The target is the ribosomal silencing factor RsfS from a Clostridiales bacterium. Its binding site spans several strands, the adjoining loops and a helical stretch, and mixes aromatic and aliphatic side chains with acidic ones.

Target sequence: MEKQLLIQKITSILLDKKCKNVLSIDVSEKTDVTEAYVVCSARNPSAAKAAYEELCAKLEPEDVYTAGVDGLREGKWIVMDYGKVIVHIFHTSMRDLYQFEKLWSDEDGKNVTRYEDEE

Starting minibinder, 85 residues: PSLYGLLHLFAGADEETAREYIREIVRELRRLDSEDAYARLVRFLRRAGRMRPIFMRGVPPEDRDFVLEAIREGNAALRRRARRR

The two are predicted to dock like this:
């Protein structure tokens, strides 16, 4: 699946699962580790796990599988590695503590796309 | 904290902050004490490019033998996963 379409599908699914502060960060010119991050906040560990499950349920029928998942047991910071795109589902407290997007954002924010919370 | 998450914080950090994340990563590797955790470290380091030597230099001296063994075990685990049943 093409990177931009994958980001669009991931962010749409996360918004549908009521994740907040959803954004994507293009890091293709900053690191070799991946091309993009998708970051979101979940209100509690159960919500984070539900977002994880929905991503699997919606993407696996399209032959999109993670190469690795971390943090699922605790549900406080789940990382899903889709290769070119890595998804970070934070419990809100973990999002605030680490401020992950701050490390990867350009000074002017041009590499960040923010997705509007609808609820 | 998520081990993969800490690795991706490390990858975006300046050198001073990177050392703090390396200490956290080592602490988490010790806590998890698992083949799966070591495999995730190795998978990351294989993709890390120029951040790999920064990681290795930043490991506290007292943790170097542990990290080297974790890498060895992680590599072994990844080789087993590549094999069919």
């Amino acid at each position: 699946m093409e990177k931009q379409l994958l980001i669009q599908k991931i962010t749409s699914i996360l918004l549908d699962k009521k994740c907040k502060n959803v954004l994507s960060i293009d890091v293709s010119e900053k690191t070799d580790v991946t091309e993009a991050y998708v970051v979101c906040s979940a209100r509690n560990p159960s919500a984070a796990k539900a977002a994880y499950e929905e991503l699997c349920a919606k993407l696996e029928p399209e032959d999109v599988y993670t190469a690795g998942v971390d943090g699922l047991r605790e549900g406080k910071w789940i990382v899903m590695d889709y290769g070119k795109v890595i998804v970070h589902i934070f419990h809100t407290s973990m999002r605030d503590l680490y401020q992950f997007e701050k490390l990867w954002s350009d000074e002017d924010g041009k590499n960040v796309t923010r997705y509007e919370d609808e609820e | 904290p998520s081990l993969y998450g800490l690795l991706h914080l490390f990858a975006g950090a300046d050198e001073e902050t990177a050392r703090e994340y390396i200490r956290e990563i080592v602490r988490e590797l010790r806590r998890l004490d698992s083949e799966d955790a070591y495999a995730r470290l190795v998978r990351f380091l294989r993709r890390a490019g120029r951040m790999r030597p920064i990681f290795m230099r930043g490991v506290p001296p007292e943790d170097r033998d542990f990290v080297l063994e974790a890498i060895r075990e992680g590599n072994a685990a990844l080789r087993r996963r590549a094999r069919r049943r």

The binder meets the site with its N-terminal loop and three helices. Helix 1 lies across target D70, W77, V79, Y37 and F100, helix 2 sits by target Y98, and helix 3 reaches target V33, V69 and D81. All structures and binding effects described here are computed, with no measurement behind them. Each design is compared with its parent, the best design up to that point.

Design 1 makes the mutation A11F in binder helix 1, where the alanine rests against target W104. Predicted binding is weaker. The model cannot place this variant reliably, so there are no new contacts to interpret, though a phenyl ring may be too large for the space beside the tryptophan. The starting design remains the parent.

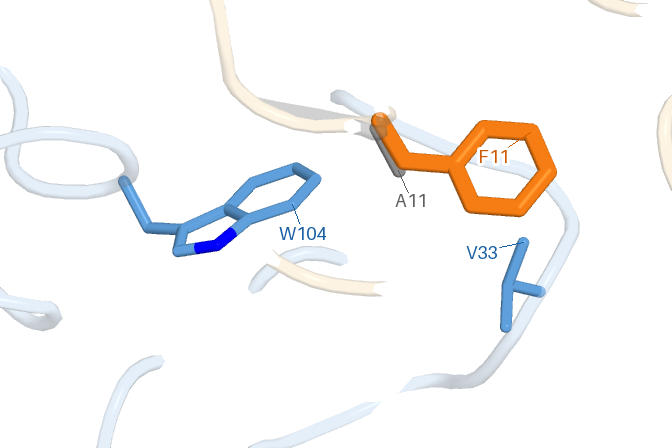
A11F beside target V33 and W104, with the old side chain in gray, the new one in orange and target residues in blue. Throughout, dashed lines are the polar contacts of just the one model drawn; some don't hold up in repeat predictions, and the text doesn't count them.

Design 2 carries Y4Q, also in helix 1. The tyrosine lies against target D70, V79 and D81, hydrogen-bonds to D81, and makes a backbone hydrogen bond to D70. This design outperforms its parent in silico. Glutamine keeps the interactions with D70 and V79 but gives up D81, while binder H8 loses its packing with target V33, and binder R40 with target D70. Lost contacts do not explain a gain, but a slimmer polar side chain may fit more easily near the two aspartates. Y4Q is carried forward.

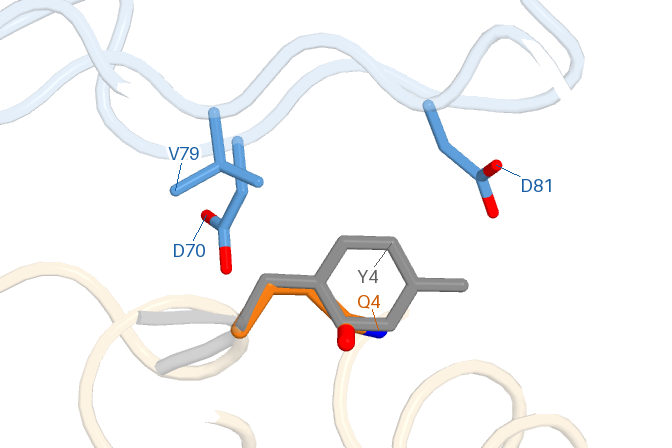
Y4Q with target D70, V79 and D81.

Design 3 changes the binder's N-terminus with P1S. The proline only grazes target M94 and Y98. Predicted binding is essentially unchanged. Serine picks up a backbone hydrogen bond to target E74, which may be worth little at a mobile chain end where water competes for it. The parent keeps its proline.

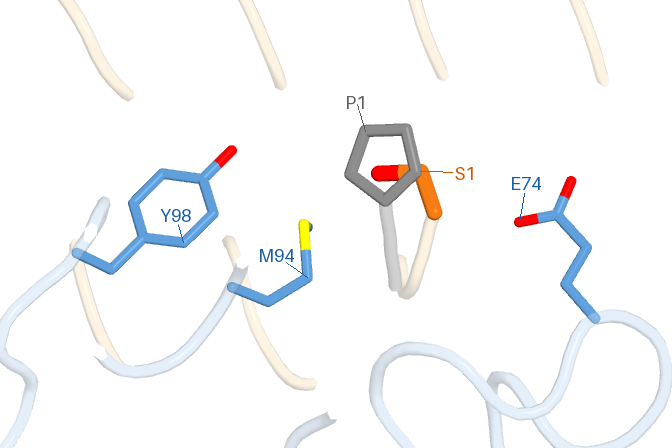
P1S and target E74, M94 and Y98.

In design 4, S2H replaces a loop serine that sits against target W77. The predicted effect is negative. Histidine contacts target D70, G71, W77 and V79 and hydrogen-bonds to the W77 backbone, and binder P1 gains contact with target W77 and Y98. However, the backbone hydrogen bonds from binder L3 to target D70 and from binder H8 to target W104 disappear, as does the contact of binder L9 with target L103. The larger residue seems to gain local contacts at the expense of how helix 1 sits, and it is dropped.

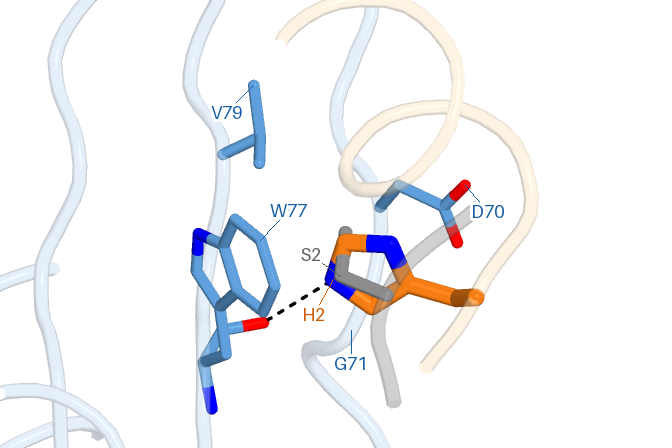
S2H among target D70, G71, W77 and V79.

Design 5 introduces L9A in helix 1, where leucine touches target W77, Y98, F100 and L103. The mutation is predicted to boost binding. Alanine retains only F100, and binder Y21 now reaches target L103. Leucine suits such a hydrophobic patch chemically, but its bulk may keep helix 2 from settling against the target. The parent becomes Y4Q+L9A.

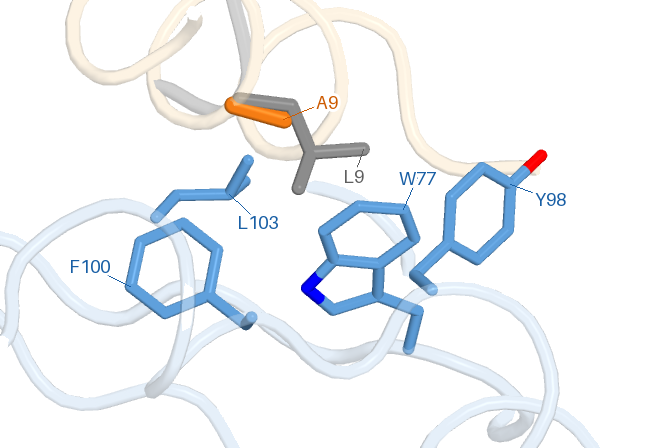
L9A with target W77, Y98, F100 and L103.

Design 6 has R40K in helix 3. The arginine hydrogen-bonds to the backbone of target V69 and forms a salt bridge with target D70. In silico, the design performs about as well as its parent. Lysine makes both interactions, and binder H8 gains contact with target I86. Either long, positively charged side chain appears to serve here, and the parent retains arginine.

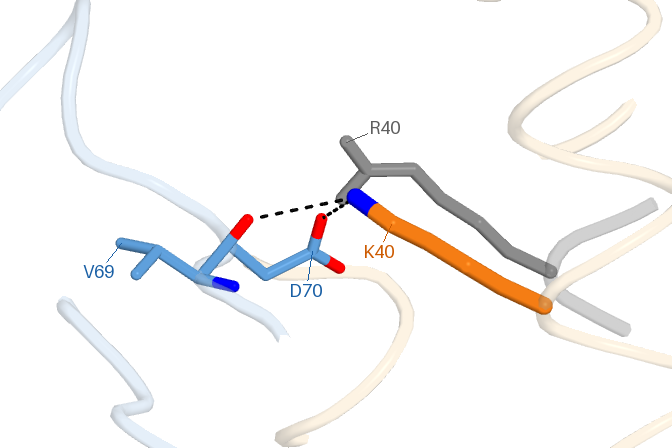
R40K next to target V69 and D70.

Design 7 brings Y21F to helix 2, where the tyrosine leans on target Y98 and L103. By the model, it is more likely to bind than the parent. Phenylalanine touches the same two residues, so the contacts do not account for the difference. One possibility is that the hydroxyl has to shed water at this hydrophobic patch and gets little in return. The parent is now Y4Q+L9A+Y21F.

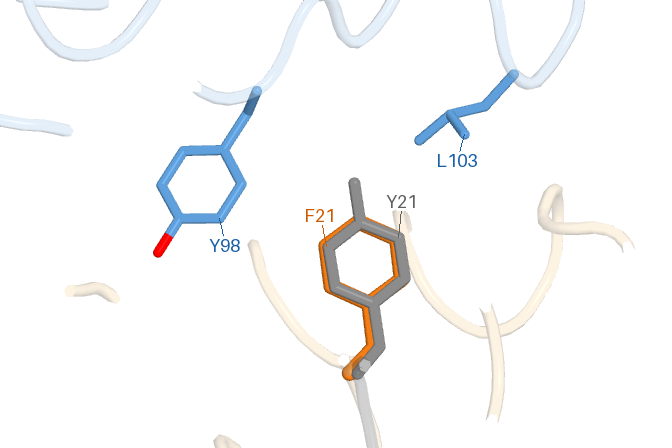
Y21F against target Y98 and L103.

Design 8 makes T17A in helix 2, at a threonine in only faint contact with target L103. Predicted binding is much weaker. Alanine has no consistent contact with the target, and the binder shifts on the site. Binder H8 loses its hydrogen bond to target Y37, and binder R47 loses both its hydrogen bond and its packing with target V33. The threonine may help position the binder despite touching so little, and it stays in the parent.

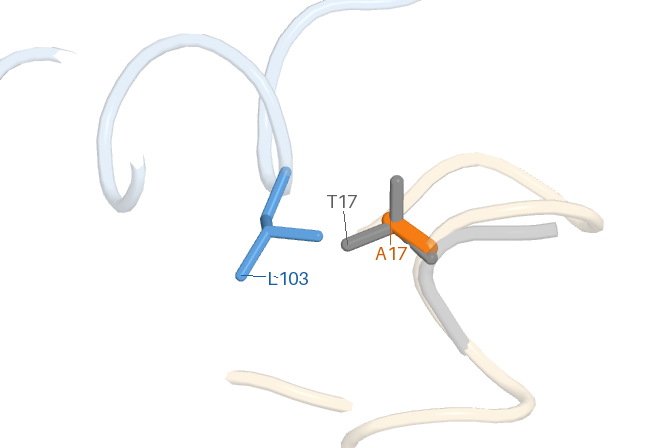
T17A near target L103, with the old binder superimposed on the new pose.

In design 9, Q4R replaces the helix 1 glutamine, which contacts target D70 and V79 and makes a backbone hydrogen bond to D70. The design underperforms in silico by a wide margin. Arginine preserves all of these interactions and adds target G68, leaving no obvious cause among the contacts. It forms no salt bridge with the nearby aspartates, so the interface may be accommodating a bulky charged group without compensation. Glutamine is kept.

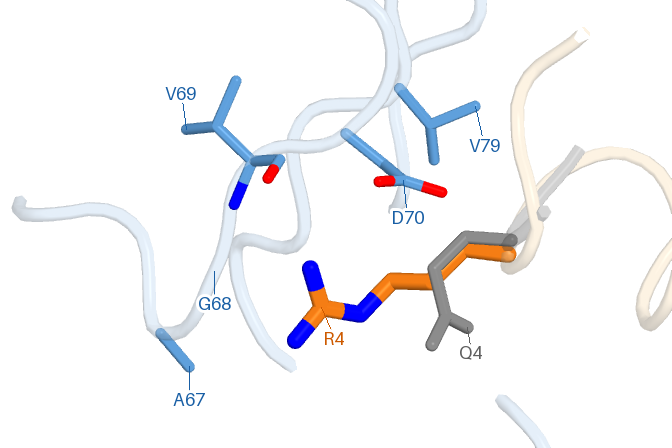
Q4R with target A67, G68, V69, D70 and V79.

Design 10 applies R40K to the current parent, which now includes Y21F. Here too the arginine pairs with target D70 and hydrogen-bonds to the backbone of target V69. The predicted effect is neutral. Lysine holds the salt bridge but this time lacks the hydrogen bond, suggesting that this bond adds little while the charge pair remains. The parent is unchanged.

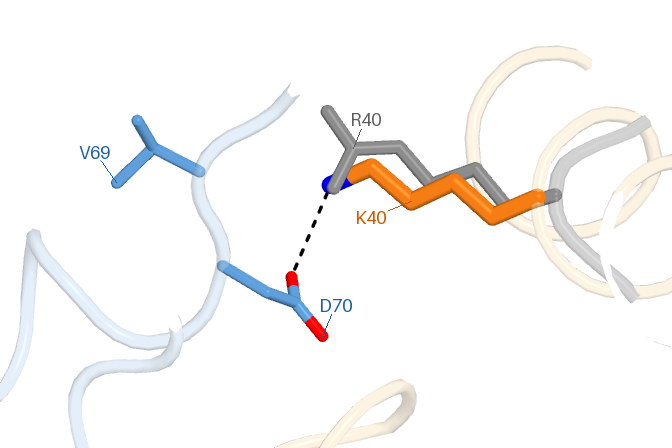
R40K in design 10, with target V69 and D70.

Design 11 carries A9Y, at the helix 1 alanine that touches target F100. The mutation is predicted to diminish binding sharply. Tyrosine contacts target W77, Y98 and L103 instead, and the binder's N-terminus rearranges. Binder S2 and L3 lose their hydrogen bonds to target D70, S2 merely rests against that aspartate, and binder P1 takes its place on W77. With alanine ahead of both leucine and tyrosine, the likely lesson is that this position is short of room. Alanine stays.

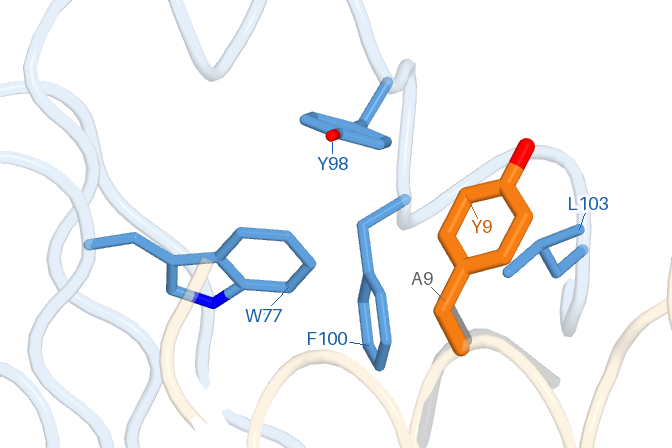
A9Y amid target W77, Y98, F100 and L103.

Design 12 introduces R47Y in helix 3. The arginine forms a salt bridge with target D81, hydrogen-bonds to the backbones of target V33 and G83, and lies against V33. The model rates this design less likely to bind. Tyrosine keeps only the packing with V33. A neutral ring with one hydroxyl probably cannot replace a guanidinium group, which supplies a charge and several hydrogen-bond donors at once. The mutation is discarded.

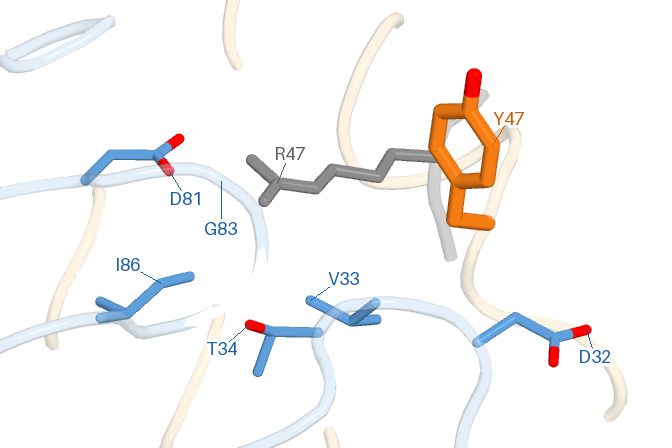
R47Y with target V33, D81, G83 and their neighbours.

Design 13 makes H8I in helix 1. The histidine nestles among target Y37, I86, H88 and F100, with a side-chain hydrogen bond to Y37 and a backbone hydrogen bond to target W104. The predicted effect is strongly negative, and the model finds no dependable binding arrangement. Isoleucine has neither a flat ring nor polar side-chain atoms, and this pocket may need both. The parent keeps histidine.

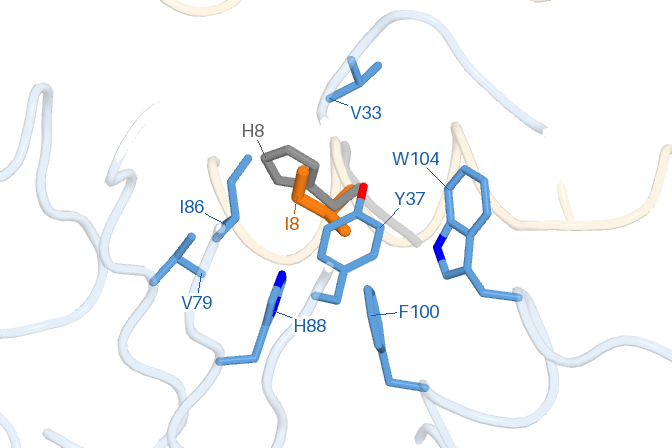
H8I overlaid on the parent's pose, with target residues including Y37, I86, H88, F100 and W104.

Design 14 has H8L, replacing the same histidine that bonds to target Y37 and touches target I86, H88 and F100. Predicted binding is far weaker than the parent's, and the binder's placement is uncertain. Leucine is well suited to helices and branches farther from the backbone than isoleucine, so branching close to the backbone is unlikely to be the shared problem. This variant is set aside.

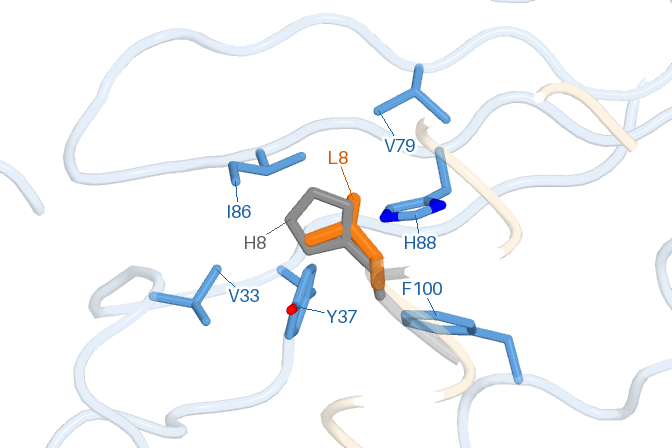
H8L laid onto the parent's pose, beside target V33, Y37, V79, I86, H88 and F100.

In design 15, H8V puts a smaller residue where histidine meets target Y37, I86, H88 and F100. It greatly underperforms in silico, again without a trustworthy complex. Aliphatic side chains of different sizes and shapes all fare poorly, which points to the histidine's ring shape, its hydrogen bonding or both. These designs cannot separate the two. The parent stands.

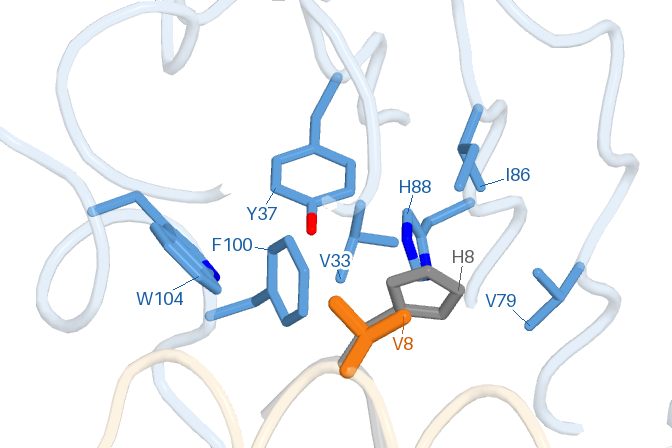
H8V with surrounding target residues, including Y37, I86, H88 and F100.

Design 16 introduces G5M in helix 1, where glycine lightly brushes target W77, V79, H88 and F100. By the model, the design is much less likely to bind, and no well-defined pose emerges. The glycine's sparse contacts probably reflect a place where the helix passes close to the target, leaving no room for a long side chain. Glycine is retained.

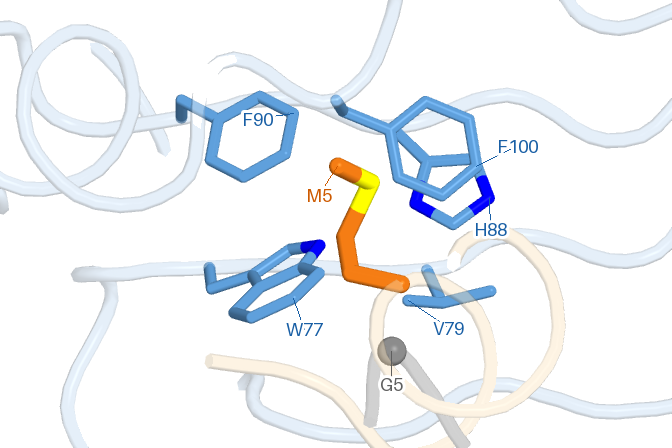
G5M superimposed on the parent's pose, with target W77, V79, H88, F90 and F100.

Design 17 carries Q4N, shortening the glutamine that touches target D70 and V79 and bonds to D70 through its backbone. Predicted binding stays about level. Asparagine keeps both interactions with D70 and loses V79, a contact that appears dispensable. Compact, neutral amides thus fare better here than tyrosine or arginine. The parent continues with glutamine.

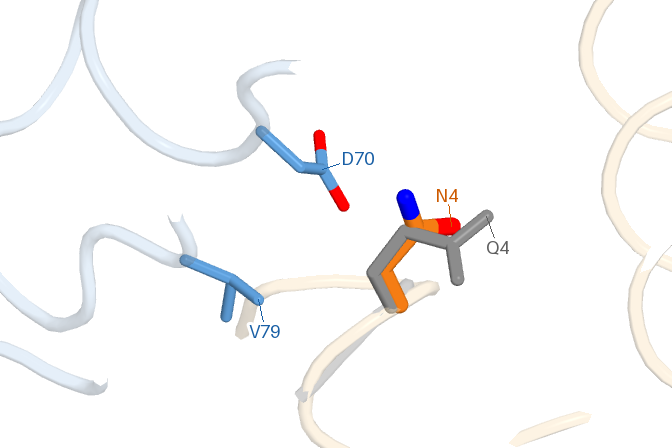
Q4N beside target D70 and V79.

Design 18 makes F44Y in helix 3, where the phenylalanine rests on target V33. The mutation is predicted to diminish binding. Tyrosine still touches V33, so the contacts offer no explanation. Its hydroxyl gains no hydrogen bond to the target and may be unfavorable beside a nonpolar valine. Phenylalanine remains.

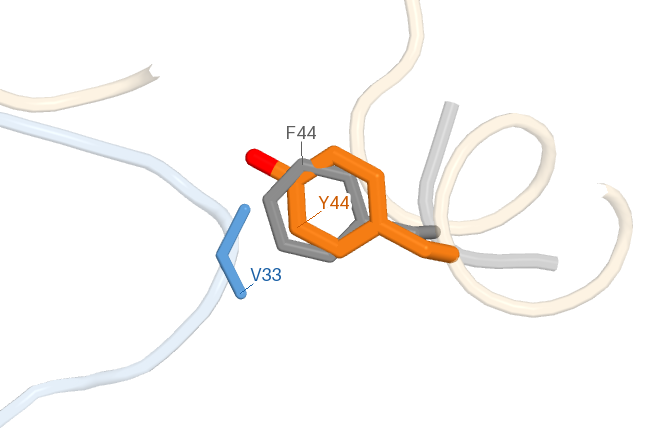
F44Y against target V33.

In design 19, A11G removes the helix 1 methyl group that meets target W104. The predicted effect is negligible. Glycine only skims W104, binder H8 switches its hydrogen bond from target Y37 to target H88, and binder R40 adds packing with target D70. Taken with A11F, this suggests that staying small matters more here than contact with the tryptophan. The mutation is not adopted.

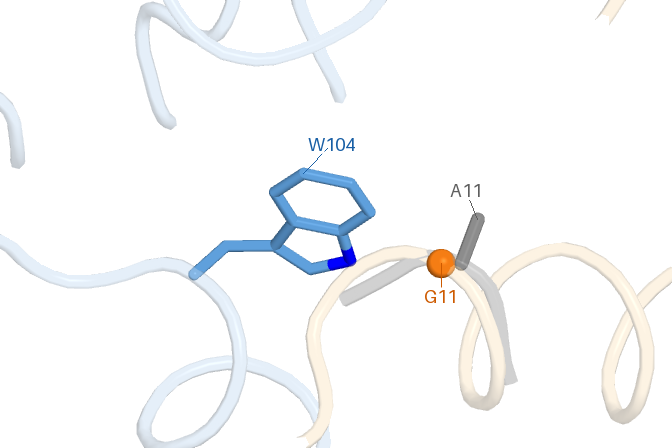
A11G next to target W104.

The best design overall is design 7, Y4Q+L9A+Y21F. Its predicted binding is far stronger than that of the starting design, and its interface is modelled with confidence.

Final sequence: PSLQGLLHAFAGADEETAREFIREIVRELRRLDSEDAYARLVRFLRRAGRMRPIFMRGVPPEDRDFVLEAIREGNAALRRRARRR

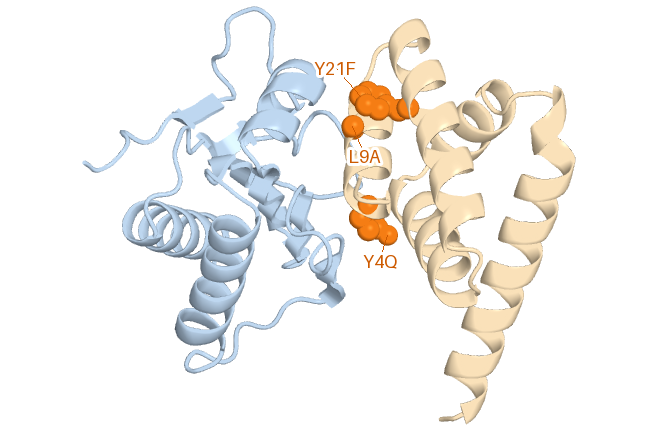
The whole final complex, with the target in pale blue, the binder in pale orange and the side chains from Y4Q+L9A+Y21F as orange spheres.

The predictions favor a binder whose first helix lies close against RsfS. They call for histidine at binder position 8, in the pocket formed by target Y37, I86, H88 and F100. Around it they prefer small residues: glycine at 5, alanine at 9, and alanine or glycine at 11. Glutamine or asparagine suits position 4, where binder residues 2 to 4 offer hydrogen bonds to target D70.

On helix 2, the model favors phenylalanine at 21, against target Y98 and L103, and threonine over alanine at 17. Binder L6 and E24 also contact target Y98, though no mutation tests them. On helix 3, it accepts arginine or lysine at 40 to pair with target D70. It prefers phenylalanine at 44 on target V33, and arginine at 47 to link target D81 with the nearby loop backbones.

The predictions argue against aliphatic replacements at binder position 8, bulky residues at 5, 9 and 11, histidine at 2, arginine at 4, and tyrosine at 4, 21, 44 or 47. Extra contacts alone are a poor guide at this site, where every mutation that improves predicted binding makes a side chain smaller.